# Designing a minibinder against a DUF2794 protein

A histidine, with its small ring able to give or accept hydrogen bonds, sits on a strand in the binding site of our target, a DUF2794 domain-containing protein from Alphaproteobacteria. The starting design is a 75-residue minibinder. All structures and binding outcomes here are computed, and none is measured in the laboratory.

Target sequence: MSQVSNPKKSRRPLYFTRSELGLILAAYSARVAAGEWRDYALDHLTGSAAFSIFRHTHETPVYVIEKQQRHHKERPQFILRDNKRVLCKATMVQDVINHFDKLPRLISG

Starting binder: NNKEITESSIRAIFGKDGMKLEIREEIDGKEYSTTITAKNIEDLKKYLKKSKDENVKMDLEYMIEVAELREELKQ

The two are predicted to dock like this:
Amino acid sequence: MSQVSNPKKSRRPLYFTRSELGLILAAYSARVAAGEWRDYALDHLTGSAAFSIFRHTHETPVYVIEKQQRHHKERPQFILRDNKRVLCKATMVQDVINHFDKLPRLISG
Amino acid sequence: NNKEITESSIRAIFGKDGMKLEIREEIDGKEYSTTITAKNIEDLKKYLKKSKDENVKMDLEYMIEVAELREELKQ
């Protein structure tokens, strides 16, 4: 456990690709078209990336779009969820986006 | 001199009060937290130019793209 030096390679966080992020942001922007920007966060962890949508950043996310990849040789899995349940799982981000596009609008309530 | 990062996580926050990038790194068993706060896209670009970590650069590039979209939509 105790070592003088441990030259260990850092593990890179998982990211959305530029294409994936562009699709997510376009879908999100369409929902805030009434001029109200809601807060969101992009999280990048080992094996996981998340796009979380908040009413305010100190609150629980309203929706989360996740990318999960346990191993670099495996295809990533995309998940749309709210506070309570998984709403959609898919191997292509567009399928999650299609589901997201059908959800109630954040400002229509 | 140059220590190895053994763990890393990155959070980018886009709120109406500004943009924040939080980087957590574990180096030799110690946890370090770095926060980058930006008022505008120019600040983000300065950080991008200074960064030597390609993963951080990629995240900053995404932040800049998102920030540019926010400015367009604010009109």
């Amino acid at each position: 456990m105790s070592q003088v030096s441990n030259p260990k390679k850092s593990r890179r966080p998982l990211y959305f690709t530029r294409s994936e992020l562009g699709l997510i942001l376009a879908a999100y922007s369409a929902r805030v078209a009434a001029g109200e920007w809601r807060d969101y966060a992009l999280d990048h962890l080992t094996g996981s990336a998340a796009f979380s949508i908040f009413r305010h950043t100190h609150e629980t996310p309203v929706y989360v779009i996740e990318k999960q990849q346990r191993h670099h040789k495996e295809r990533p899995q995309f998940i749309l969820r709210d506070n309570k349940r998984v709403l959609c799982k898919a191997t292509m981000v567009q399928d999650v986006i299609n589901h997201f596009d059908k959800l109630p609008r954040l400002i229509s309530g | 001199n140059n220590k190895e990062i053994t763990e890393s996580s990155i959070r980018a926050i886009f709120g109406k009060d500004g943009m924040k990038l939080e980087i957590r790194e574990e180096i030799d068993g110690k946890e370090y937290s770095t926060t980058i706060t930006a008022k505008n896209i120019e600040d983000l670009k300065k950080y991008l130019k200074k960064s030597k970590d390609e993963n951080v650069k990629m995240d900053l590039e995404y932040m800049i793209e998102v920030a540019e979209l926010r400015e367009e939509l604010k009109q």

The binder's first strand pairs with the target strand carrying His44, while its second helix lies against target Tyr15, Leu21 and Leu25. Each variant makes substitutions in the current lead, initially the starting design, and is compared with it.

## 1. F14L

Problem: Does F14L reduce the binder's hold on the target?

Solution: No, the predicted hold is about the same. On the binder's first strand, leucine keeps phenylalanine's backbone hydrogen bond and side-chain contact with target Tyr40, suggesting that an aromatic ring is dispensable. The current lead stays.

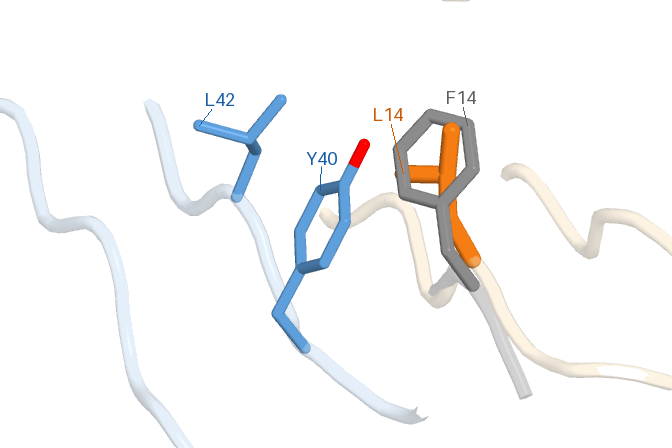
F14L beside target Tyr40 and Leu42, with the old side chain gray, the new one orange and target residues blue. Dashes in these pictures mark polar contacts in a single prediction; only those that persist from model to model count as bonds in the text.

## 2. F14I

Problem: Which way does affinity move with F14I?

Solution: Upward, in the prediction. Isoleucine keeps the Tyr40 interactions and also reaches target Leu42, although binder Arg11 leaves target Ala41. Unlike leucine, isoleucine branches close to the backbone, a shape that suits strands and may explain the gain. This becomes the current lead.

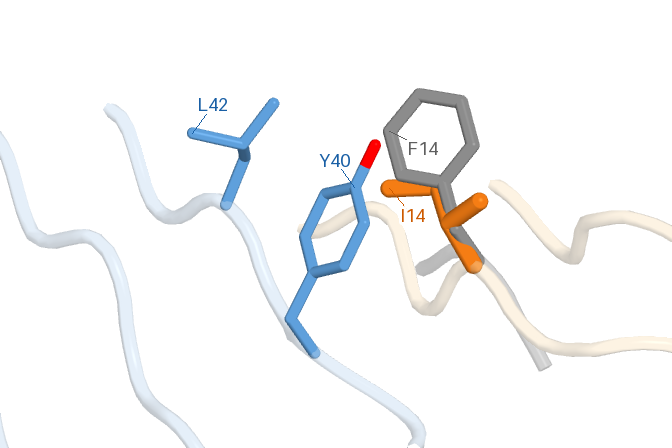
F14I with target Tyr40 and Leu42.

## 3. N55F and E72Q

Problem: Is the N55F, E72Q variant a weaker or stronger partner?

Solution: Neither, as modelled. On the binder's second helix, Phe55 rests against target Arg12, where asparagine makes a hydrogen bond, and Gln72 gives up glutamate's marginal contact with target Arg18. Neither substitution is kept.

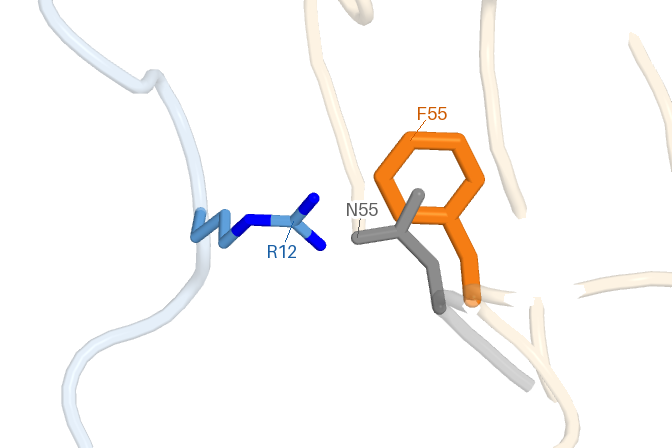
N55F with target Arg12.

## 4. R11N and I14F

Problem: Do R11N and I14F together damage binding?

Solution: They do; predicted binding suffers, and both are dropped. On the binder's first strand, Asn11 replaces arginine's salt bridge to target Asp43 with a hydrogen bond. Phe14 touches target Tyr40 and Leu42 just as isoleucine does, so reaching Leu42 is probably not isoleucine's whole advantage. Undoing F14I could itself account for the loss.

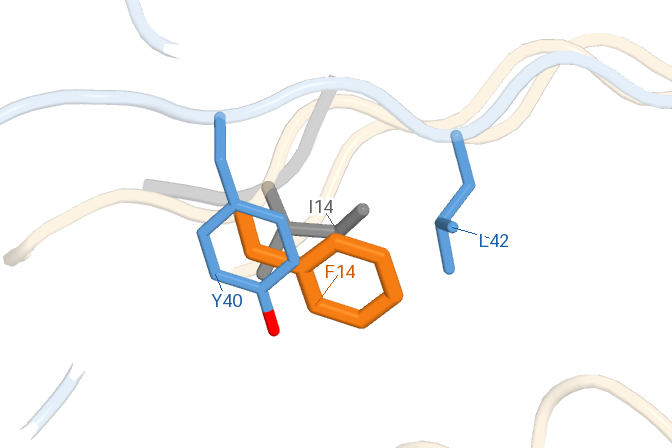
I14F with target Tyr40 and Leu42.

## 5. A12D

Problem: Where does A12D stand relative to the current lead?

Solution: Behind it in predicted binding, so alanine stays. This strand position keeps its backbone hydrogen bond to target Leu42, but binder Tyr62 loses a hydrogen bond to target His44. A charged group beside the nonpolar leucine plausibly unsettles the fit.

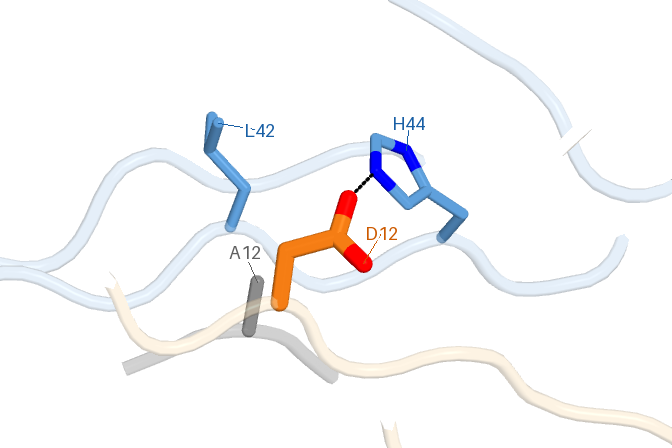
A12D with target Leu42 and His44.

## 6. R11D and K16P

Problem: True or false: R11D with K16P costs the binder some binding?

Solution: True, the prediction shows a loss. Binder Asp11 puts a negative charge near target Asp43 in place of a salt bridge, which likely brings repulsion. In the binder's following loop, Pro16 lies against target Arg38, whereas lysine grazes target Glu36 and Asp39. Either substitution could contribute, and neither is kept.

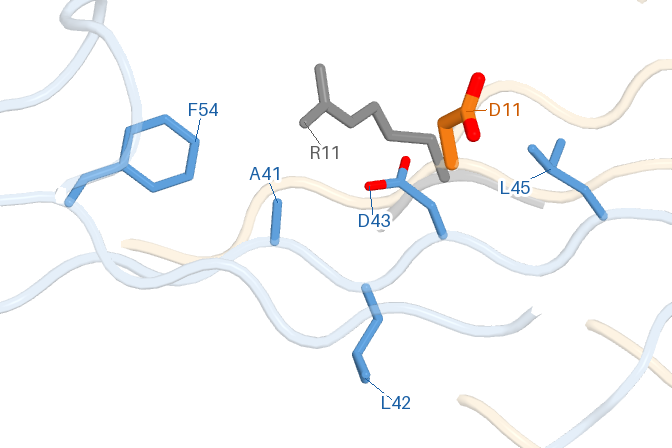
R11D with target Asp43 and its neighbours Leu42 and Leu45.

## 7. M58L

Problem: Does M58L loosen the hold on the target?

Solution: No, the computed hold is essentially unaffected. On the binder's second helix, leucine makes fuller contact with target Arg12 than methionine does, but this nonpolar exchange brings no evident benefit. Methionine stays.

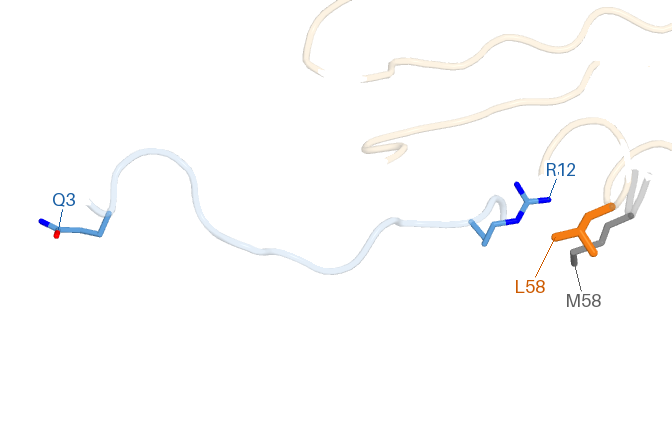
M58L with target Gln3 and Arg12.

## 8. S9E and R11A

Problem: In which direction do S9E and R11A move affinity?

Solution: Downward, as predicted, so both are dropped. On the binder's first strand, Glu9 lies against target Leu45 as serine does, while Ala11 loses the salt bridge and only brushes target Leu42 and Asp43. Leaving that aspartate without its polar partner may be costly, as may placing a charge beside leucine.

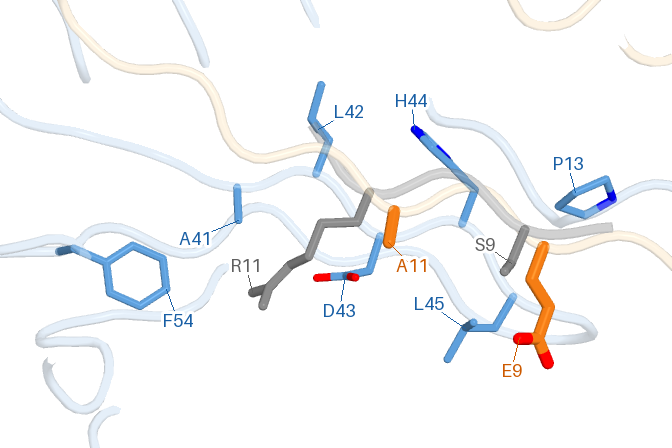
S9E and R11A with target Leu42, Asp43, His44 and Leu45.

## 9. S8V and I10L

Problem: Do S8V and I10L make a weaker or stronger partner?

Solution: Stronger, the prediction suggests. Binder Val8 keeps serine's contact with target Pro13 and adds a backbone hydrogen bond to target Arg11. Binder Leu10 keeps isoleucine's backbone bond and side-chain contact with target His44, but leaves target Tyr15. Valine's preference for strands may help extend the pairing, though the credit belongs to both substitutions jointly. This becomes the current lead.

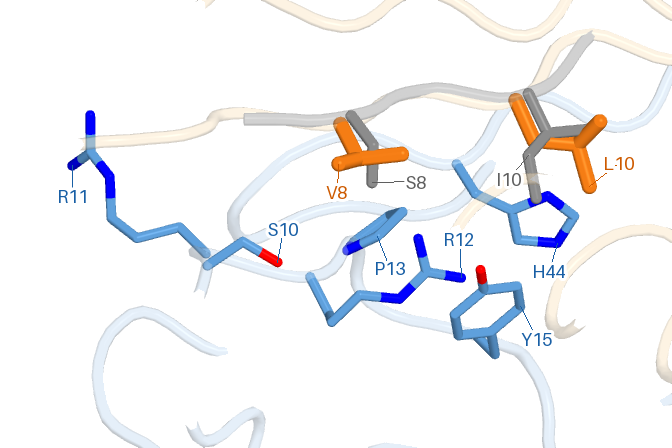
S8V and I10L with target Arg11, Pro13, Tyr15 and His44.

## 10. R11S and G15K

Problem: Is binding damaged by R11S with G15K?

Solution: It isn't; predicted binding improves, and both join the current lead. Binder Ser11 hydrogen-bonds to target Asp43, so the salt bridge is not essential. Further along the strand, Lys15 lies against target Asp39 and Thr57, where glycine only skims Arg38 and Asp39.

Elsewhere, binder Ile5 meets target Arg11, binder Thr6 bonds backbone to backbone with target Lys9, and binder Asn55 hydrogen-bonds to target Ser10, while binder Leu69 leaves target Arg18. The wider grip may explain the gain, but neither substitution is tested alone.

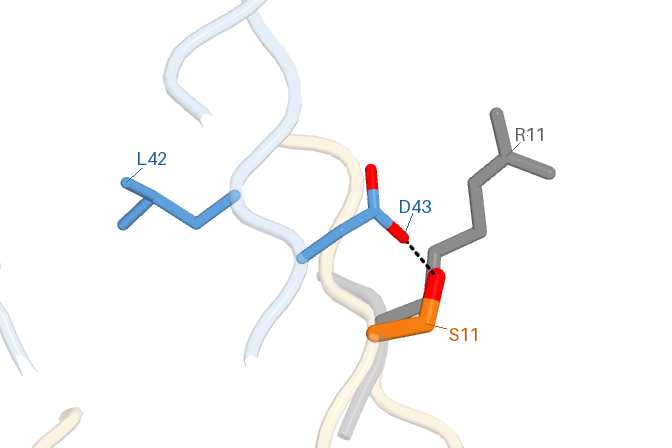
R11S with target Leu42 and Asp43.

## 11. N55S and Y62F

Problem: Where do N55S and Y62F place the variant against the current lead?

Solution: Far behind in predicted binding, and both are dropped. On the binder's second helix, Ser55 loses asparagine's hydrogen bond to target Ser10. Phe62 still touches target Tyr15 and His44, but without tyrosine's hydroxyl it cannot bond to the backbone of target Phe16. Binder Thr6 also releases target Lys9, Ser10 and Arg11. Either lost side-chain bond might help anchor the helix.

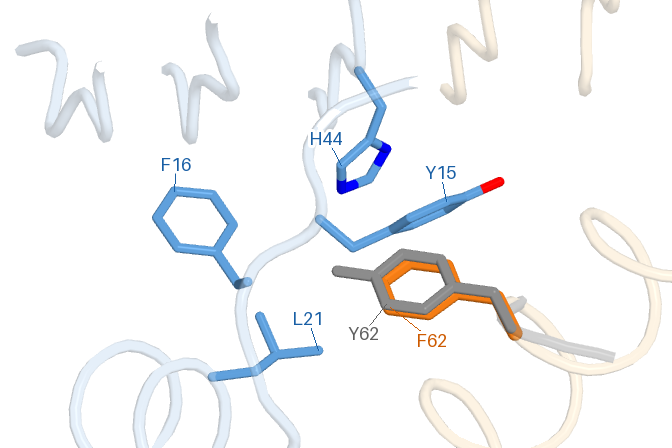
Y62F with target Tyr15, Phe16, Leu21 and His44.

## 12. I14F and K15G

Problem: True or false: I14F with K15G gives up some binding?

Solution: True, as modelled, so the current lead stays. Binder Phe14 retains isoleucine's contacts with target Tyr40 and Leu42, while binder Gly15 loses target Thr57 and scarcely reaches Asp39. Both residues favor strands less than those they replace, which may matter alongside the lost contact.

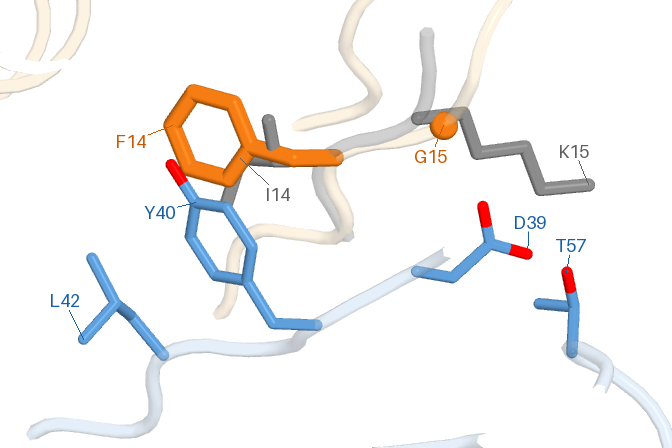
I14F and K15G with target Asp39, Tyr40, Leu42 and Thr57.

## 13. Y62R

Problem: Does Y62R reduce the hold on the target?

Solution: Yes, the predicted hold falls sharply, and tyrosine stays. Binder Arg62 keeps the contact with target Tyr15 and the bond to target Phe16's backbone, but loses target His44. Binder Thr6 releases target Lys9 and Ser10, and binder Glu7 loses its salt bridge to target Arg11. A new bridge from binder Glu65 to target Arg18 does not compensate. Read with variant 11, this suggests that the site suits a ring and a hydrogen-bond donor together.

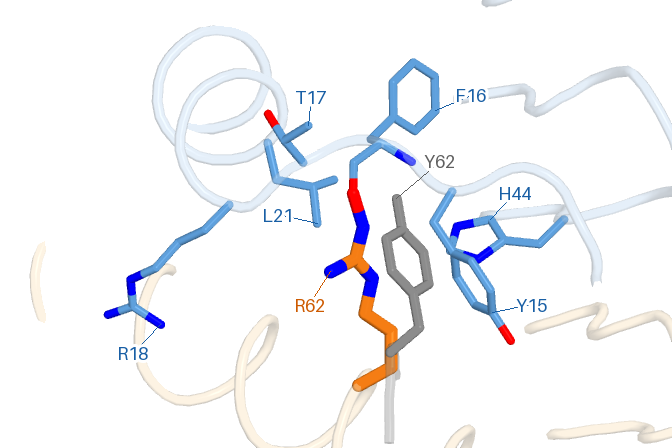
Y62R with target Tyr15, Phe16, Arg18 and His44.

## 14. N2G and E22V

Problem: Which way does affinity go with N2G and E22V?

Solution: Predicted affinity stays roughly put. Binder position 2, in the opening loop, and position 22, on the second strand, have no lasting target contact before or after. Neither substitution is kept.

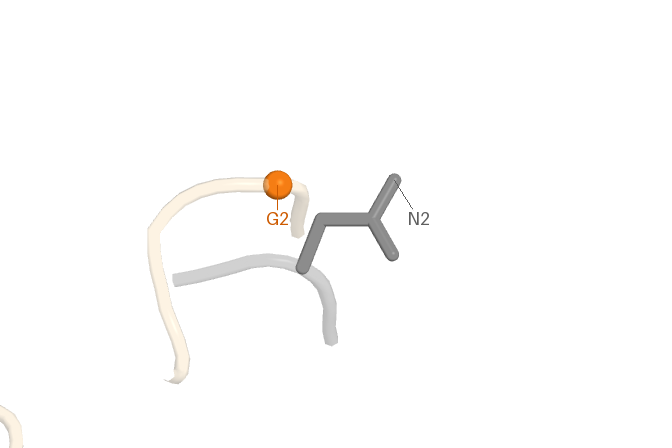
N2G, with no target residue close enough to draw.

## 15. M58E and K74N

Problem: Is the M58E, K74N variant a weaker or stronger partner?

Solution: Apparently neither, in the prediction. Binder Glu58 keeps methionine's contact with target Arg12 and adds a salt bridge. At the helix's end, binder Asn74 grazes target Ser29, where lysine has no lasting contact. Water may compete with the new charge pair, limiting its value. The current lead stays.

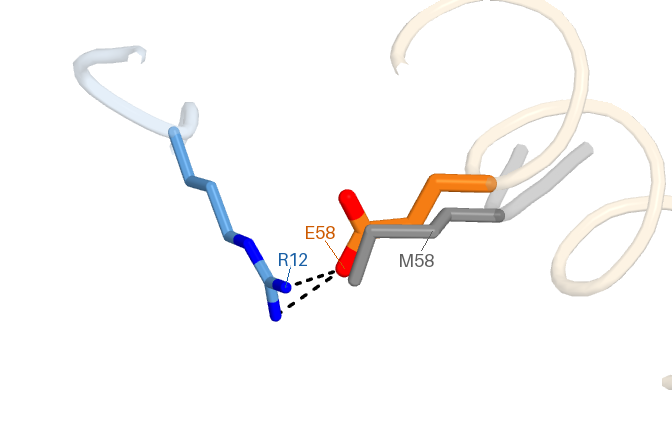
M58E with target Arg12.

## 16. K16Y and L69V

Problem: Do K16Y and L69V harm binding?

Solution: They do; computed binding declines, and both are dropped. In the binder's loop, Tyr16 only brushes target Arg38, losing lysine's faint contact with Asp39. On its second helix, Val69 keeps target Leu25 and gains Arg18, but loses Leu21 and Gly22. Shorter than leucine and less suited to helices, valine may cover this nonpolar patch poorly, though tyrosine could also contribute.

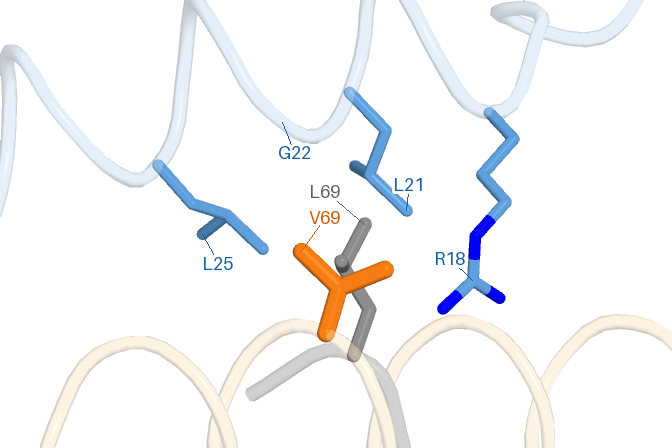
L69V with target Arg18, Leu21, Gly22 and Leu25.

## 17. K16W and M63V

Problem: How does K16W with M63V compare with the current lead?

Solution: It falls behind in predicted binding. Binder Trp16 rests against target Arg38 and makes a backbone hydrogen bond to target Asp39, both only brushed by lysine. On the binder's second helix, Val63 loses methionine's light contact with target Leu42. Binder Thr6 and Asn55 release target Ser10, and Thr6 also releases Lys9, perhaps outweighing the gains. Neither substitution is kept.

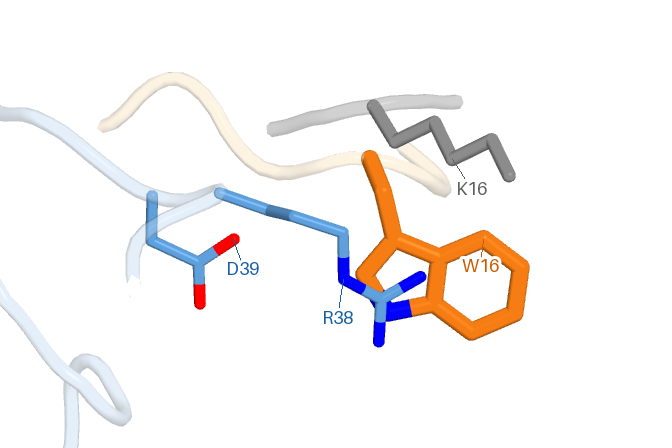
K16W with target Arg38 and Asp39.

## What this target wants from a binder

The best design is variant 10, carrying S8V, I10L, R11S, F14I and G15K. Its predicted binding is far better than the starting design's, and its interface is modelled with confidence.

Final binder: NNKEITEVSLSAIIKKDGMKLEIREEIDGKEYSTTITAKNIEDLKKYLKKSKDENVKMDLEYMIEVAELREELKQ

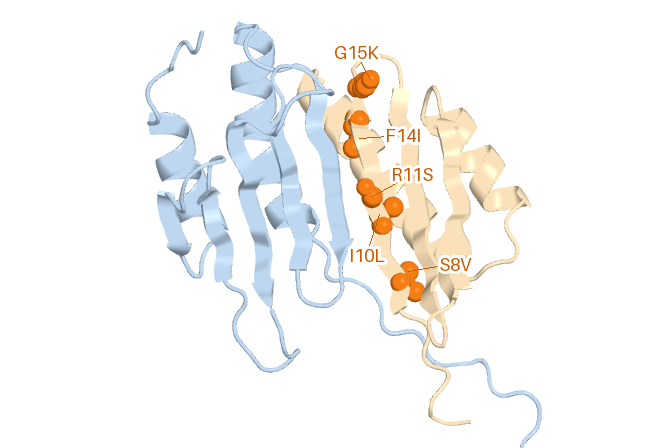
The final complex, with the target pale blue, the binder pale orange and side chains that differ from the start as orange spheres.

The predictions favor a long run of backbone pairing: binder Thr6 and Val8 along the target's Lys9 to Arg11 loop, then Leu10, Ala12 and Ile14 along target His44, Leu42 and Tyr40. They favor branched isoleucine at binder position 14 and small, uncharged alanine at 12. Nonpolar Val8 and Leu10 help as a pair, as do polar Ser11, facing target Asp43, and long Lys15, reaching target Asp39 and Thr57.

On the binder's helix, they favor Tyr62, with its ring against target Tyr15 and His44 and its hydroxyl bonded to the Phe16 backbone. Val66, Leu69 and Leu73 supply nonpolar cover around target Leu21 and Leu25, while position 58 tolerates either nonpolar or acidic side chains.

The clearest things to avoid are arginine at binder position 62 and aspartate at 12. Phenylalanine at 62, aspartate or alanine at 11, valine at 69 and rings at 16 are also suspect, though each is tested only alongside another substitution. An added salt bridge is no guarantee of better predicted binding.